The starting design is an 86-residue helical minibinder set against an ABM domain-containing protein from Novosphingobium. Every structure and binding outcome described here comes from prediction, and none has been measured.

The target sequence: MSFGFILDFTAKRGSADEMRSRLLDAVAMSRTEPGNLLCLLMEDPEDTHRFTIFEIYRDEKAIKAHQAAAYTKESAPIIHSLFAKPMEVTRLNTVNWPATKRVTFDEGAG

The starting binder: MNDEELEEIKAIHELVILIAESGGEELLEMNDKYGFSPEVRKELIEFLISEGVSKERAKKIIDYAAKYMEEYGLTFKQLYDNFIYL

The binder's first helix lies along a target helix, with I9, K10 and H13 gathered around target P77, while E5 and E21 form salt bridges to target K12 and K73. Binder Y68, Y72, L74 and N82 surround target P86, and binder F83 rests against target H80. At the binder's tail, Y85 reaches target strand residues F5 and V89, and L86 settles among the target's A76, I79, H80, F83 and M87. Each mutant is made from the running best and compared with it.

The mutant I9Q+I17L+Y68H+I84Y ranks far lower than the starting design. Q9 keeps isoleucine's contacts and adds target S81, while Y84 gains a hydrogen bond to target E60. H68, however, loses hold of target P86, and binder A20 loses its backbone hydrogen bond to target K64. These lost supports may outweigh the additions, though no substitution can be singled out.

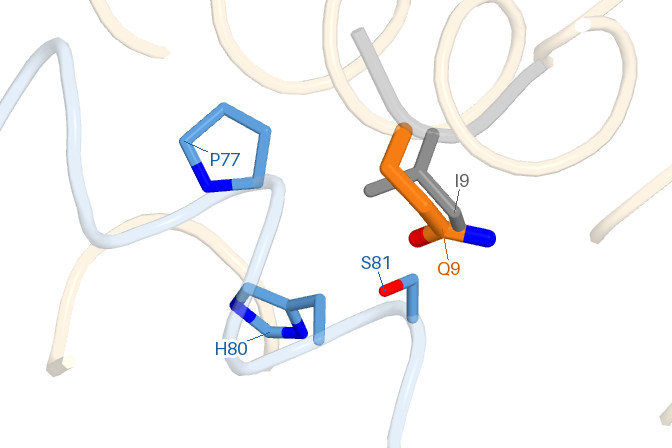
I9Q beside target P77, H80 and S81, with the old side chain gray, the new one orange and the target's residues blue. Each close-up shows one of several predicted models, with close polar atoms joined by dashes; the description keeps to bonds found in a majority of the models.

With E5Q+Y72V+N82M+Y85W, predicted affinity falls sharply. Q5 reduces the salt bridge with target K12 to a hydrogen bond, and the short V72 no longer reaches target K85. M82 gives up asparagine's hydrogen bonds to target H80 and M87. W85 extends to target I63 and R91, but its wider coverage apparently does not compensate.

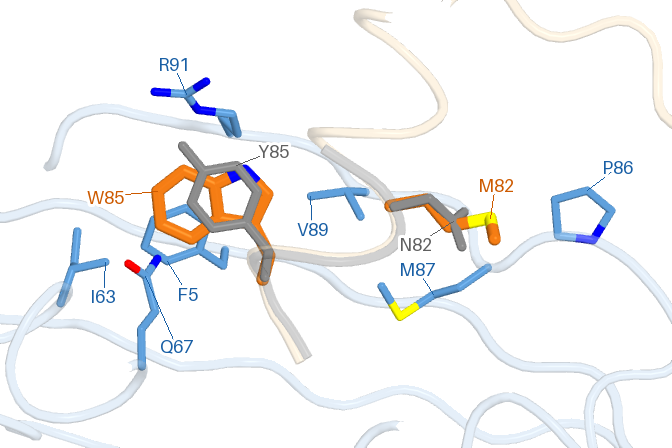
Y85W and N82M among target F5, I63, Q67, P86, M87, V89 and R91.

H13N+Y72W scores level with the starting design. N13 retains target P77 but lets go of K73 and A76, while W72 covers target K85 and P86 as tyrosine did. A different large aromatic ring seems acceptable there.

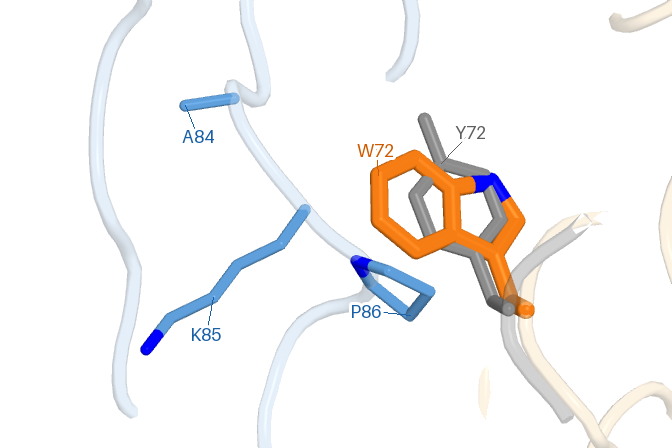
Y72W next to target A84, K85 and P86.

K10R+D81E also leaves the ranking about where it was. Both substitutions conserve charge. R10 leans on target P77 as lysine did, and E81, like aspartate, only grazes target M87 and V89.

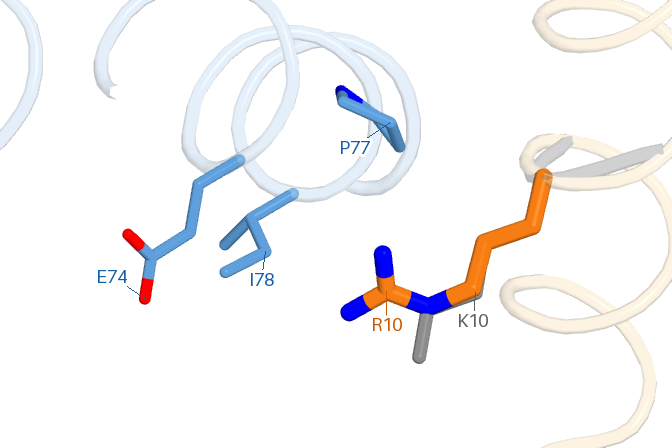
K10R near target E74, P77 and I78.

I9L+I84A ranks higher and becomes the running best. L9 adds target S81 to its contacts with P77 and H80. A84 replaces side-chain packing against target Q67 with a backbone hydrogen bond to it. Elsewhere, binder L6 now meets target P77 and I78, and binder I17 meets Q67. A smaller residue at 84 may let the helices seat more closely, although the two substitutions are not tested apart.

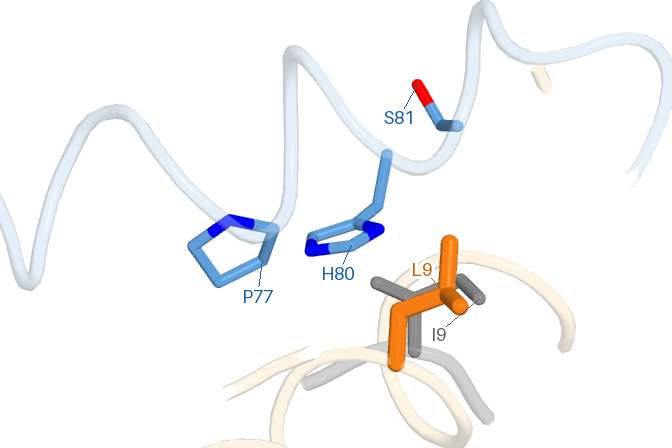
I9L against target P77, H80 and S81.

K10R+I62A brings no appreciable predicted change. Arginine again preserves the contact with target P77, and binder position 62 stays off the interface. Target R91 loses its salt bridge with binder D81 but gains a hydrogen bond from binder Y85, possibly an even exchange.

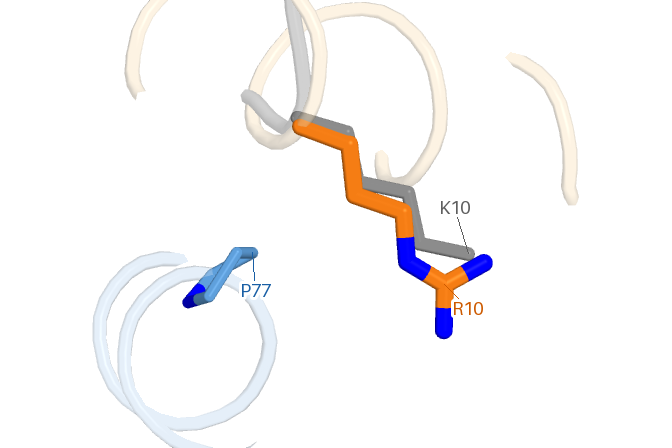
K10R beside target P77.

E25R+L74Y+D81E+Y85W scores far below the running best. R25 removes a like-charge approach to target E60 but finds no partner, and Y74 keeps the contact with target P86. E81 loses the salt bridge to target R91, W85 adds target V89, and binder N82 loses its backbone hydrogen bond to target H80. Tryptophan at 85 has now accompanied two large losses, which suggests that its bulk may disturb neighboring residues.

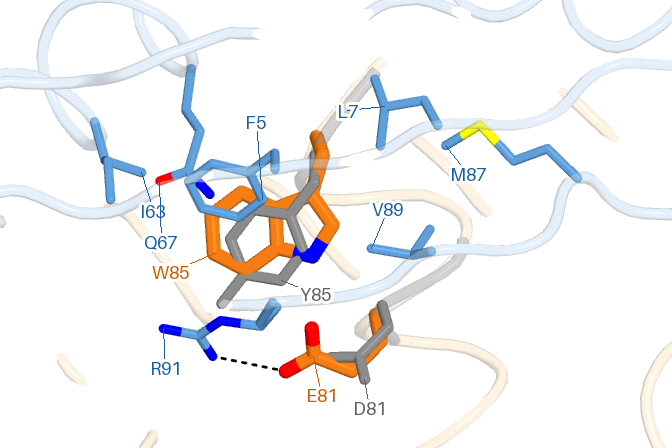
Y85W and D81E with target F5, L7, I63, Q67, M87, V89 and R91.

A large predicted loss follows K10L+I17V+E25M+L86I. L10 still touches target P77, V17 shifts from target Q67 to K73, and M25 makes no lasting contact. I86 loses target I79 and F83 along with the backbone hydrogen bond to H66, perhaps because a side chain branched so near the backbone fits poorly. The first helix also loosens, as binder L6 and L9 both leave target P77.

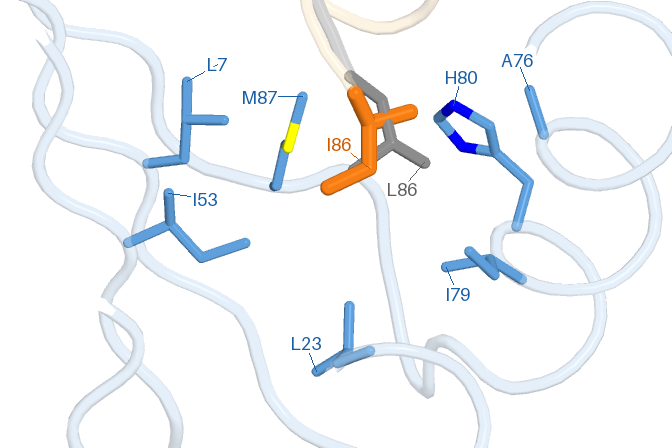
L86I among target L7, L23, I53, A76, I79, H80 and M87.

For H13V+N82Y, predicted affinity drops steeply. V13 keeps target A76 and P77 but loses K73. Y82 retains only target P86, without asparagine's hydrogen bonds to H80 and M87, and binder L74 comes away from P86. Since the earlier H13N mutant shed more contacts at 13 without penalty, the bulky ring at 82 is the likelier cause.

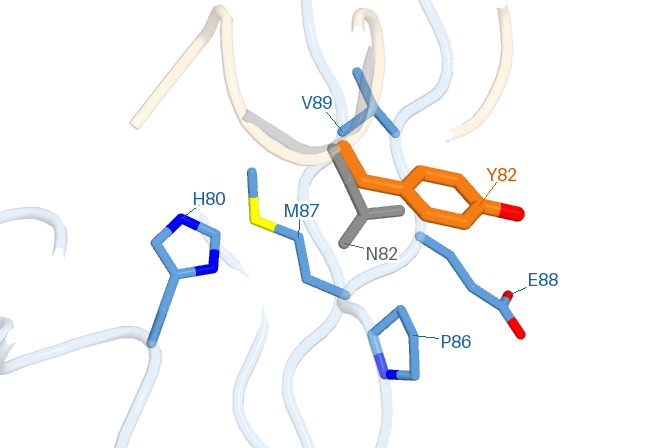
N82Y beside target H80, P86, M87, E88 and V89.

M1S+L86S ranks about even with the running best. S1 drops the contact with target S81. S86 gives up target I79 and F83, yet keeps the backbone hydrogen bond to H66 and adds a hydrogen bond to H80. Set beside the I86 mutant, this suggests that anchoring the tail may matter more than filling its hydrophobic niche.

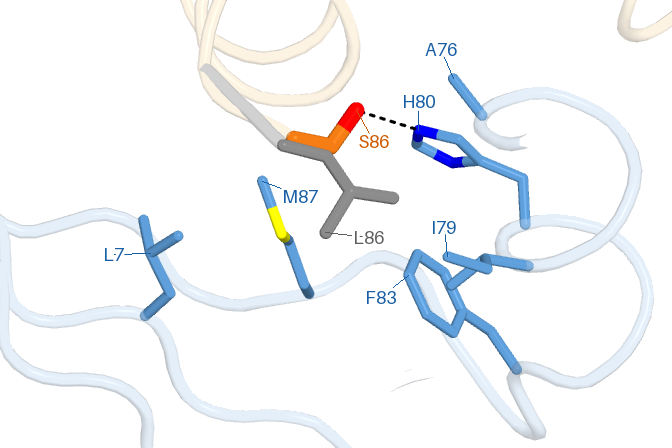
L86S with target L7, A76, I79, H80, F83 and M87.

Y72N+Y85E ranks lower. N72 holds target P86 but loses K85. E85 forms a salt bridge with target R91 and hydrogen bonds with H66 and Q67, while binder L86 loses its own bond to H66. The new carboxylate also sits close to target E55 and the hydrophobic F5 and L7, where repulsion and the cost of shedding water could cancel its benefits.

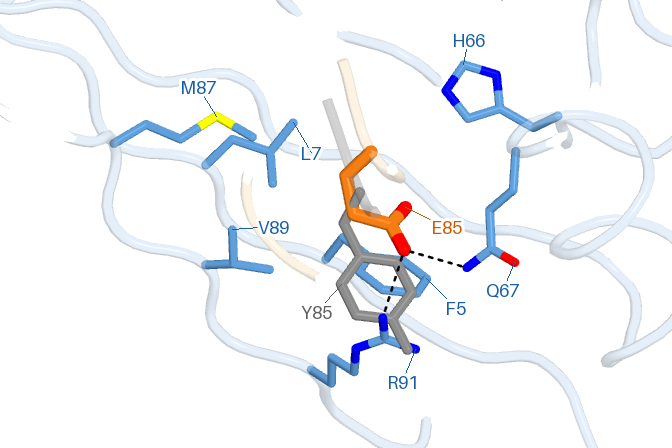
Y85E among target F5, L7, H66, Q67, M87, V89 and R91.

Predicted affinity holds steady with L9I+Y80F. I9 keeps target P77 and H80 while losing S81, and binder position 80 has no stable target contact with either ring. Restoring isoleucine at no evident cost hints that the earlier gain owed more to A84 than to L9.

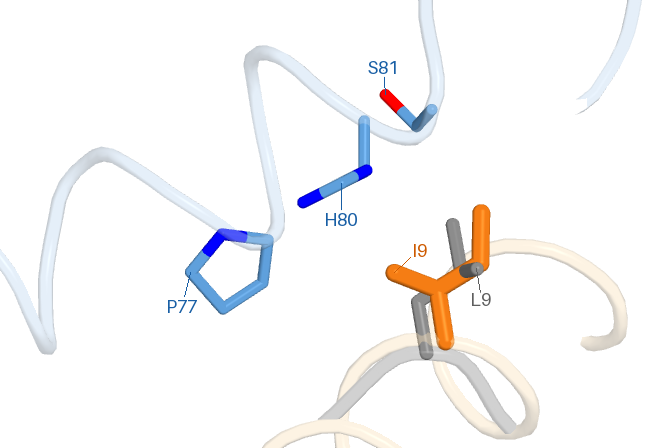
L9I against target P77, H80 and S81.

Y68F+F83T scores well below the running best. F68 still meets target P86, lacking only the hydroxyl, whereas T83 scarcely reaches target H80. Loss of the phenyl ring's broad contact with that histidine is the more obvious explanation, although a role for the hydroxyl at 68 cannot be excluded.

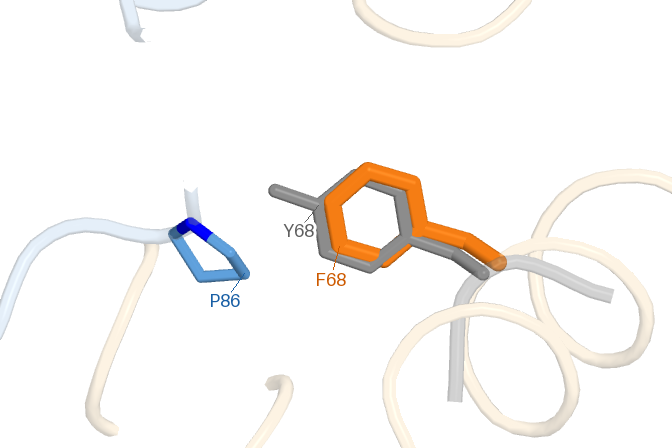
Y68F next to target P86.

L9R+K10R+F36L+D81I gives a predicted gain and takes over as the running best. R9 preserves the contacts with target P77, H80 and S81, plausibly through its long aliphatic stem. R10 stays on P77, and L36 is away from the interface. I81 offers target V89 a hydrophobic partner but gives up the salt bridge to R91, which now hydrogen-bonds with binder Y85. Binder E25 pairs with target K64, and binder K77 no longer crowds the like-charged R91, though binder N82 loses its bond to target H80. K10R was neutral in earlier pairings, but the credit cannot be assigned further.

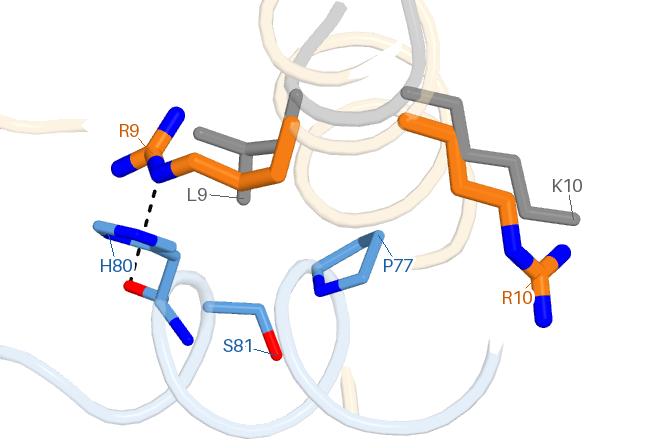
L9R and K10R over target P77, H80 and S81.

E25Y+N82A scores on a par with the new running best. Y25 forfeits the salt bridge to target K64, and A82 only brushes target H80, P86 and M87, with no hydrogen bond. Neither interaction appears essential in this design, so the earlier trouble with methionine and tyrosine at 82 may reflect their size.

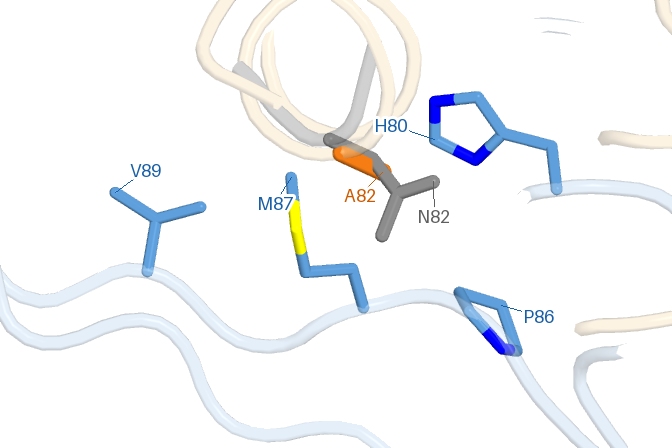
N82A near target H80, P86, M87 and V89.

E5D+R9D+Y72L+A84S ranks far lower, and the prediction settles on no reliable bound arrangement. The replaced residues had engaged target K12, P77, H80, S81, P86 and Q67. A short, charged aspartate at 9 would be a poor cover for a proline ring, but without trustworthy contacts that remains conjecture.

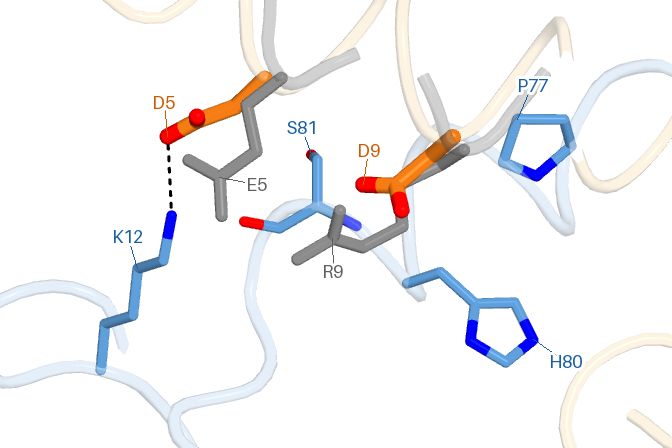
R9D and E5D with target K12, P77, H80 and S81.

N31S+N82A produces neither a predicted gain nor a loss. Binder position 31 makes no steady target contact, and A82 again gives up the hydrogen bond to the backbone of target M87. The result supports the view that a small side chain is tolerated at 82.

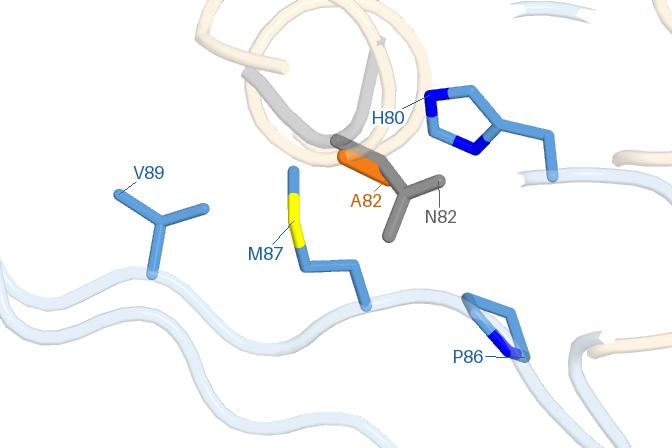
N82A beside target H80, P86, M87 and V89.

With R9I+E25F+I62V+N82A, predicted affinity is essentially unchanged. I9 keeps target P77 and H80, F25 abandons target K64, V62 remains off the interface, and A82 makes only glancing contact. Arginine's charge therefore seems unnecessary at 9, where isoleucine covers much the same surface.

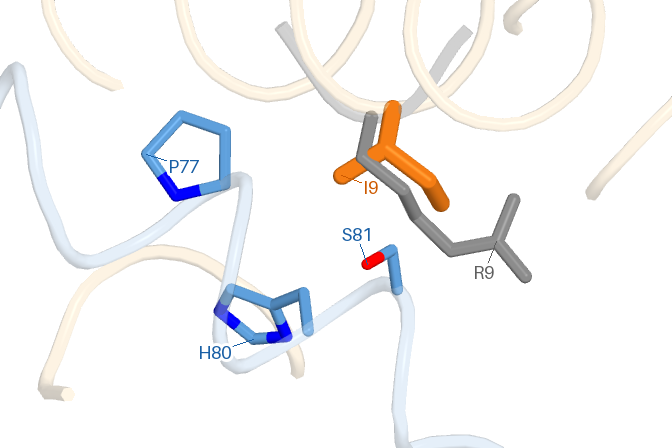
R9I against target P77, H80 and S81.

The best design overall is thus the L9R+K10R+F36L+D81I mutant, which differs from the start by I9R+K10R+F36L+D81I+I84A. It ranks higher than the starting design, and its interface is predicted with confidence.

Its sequence: MNDEELEERRAIHELVILIAESGGEELLEMNDKYGLSPEVRKELIEFLISEGVSKERAKKIIDYAAKYMEEYGLTFKQLYINFAYL

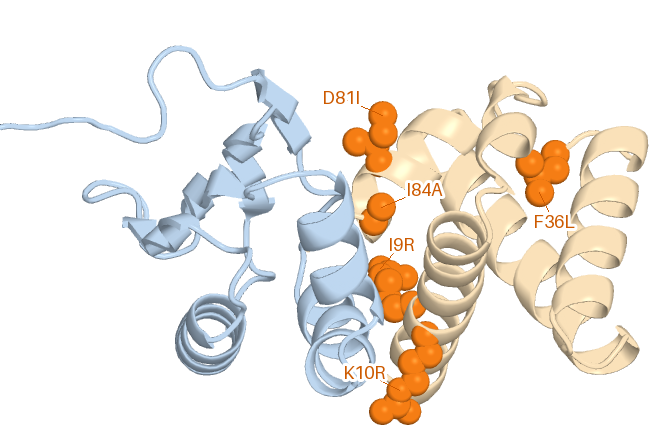
The whole final complex, with the target pale blue, the binder pale orange and the side chains that differ from the start as orange spheres.

The predictions favor a binder that covers target P77, H80 and P86 and continues onto the strands at F5 and V89. Because substitutions were always combined, the preferences at each position are inferences. Binder position 9 suits a side chain with substantial hydrocarbon surface, such as isoleucine, leucine or arginine, with lysine or arginine beside it at 10. The higher-ranking designs keep aromatic rings at 68 and 72 against target P86, phenylalanine at 83 against target H80, and tyrosine at 85 between target F5 and R91. The best also has isoleucine at 81 facing target V89. Small residues suit the rest of the tail: asparagine or alanine at 82, and alanine at 84, with its backbone bonded to target Q67. At 86, leucine and serine both preserve the backbone bond to target H66.

The predictions argue against bulk at binder 82 and 84, tryptophan or glutamate at 85, isoleucine at 86, glutamine or aspartate at 9, and smaller side chains at 72 or 83. The salt bridge from binder 25 to target K64 appears optional, and additional contacts repeatedly fail to raise predicted affinity when established ones are lost along the way.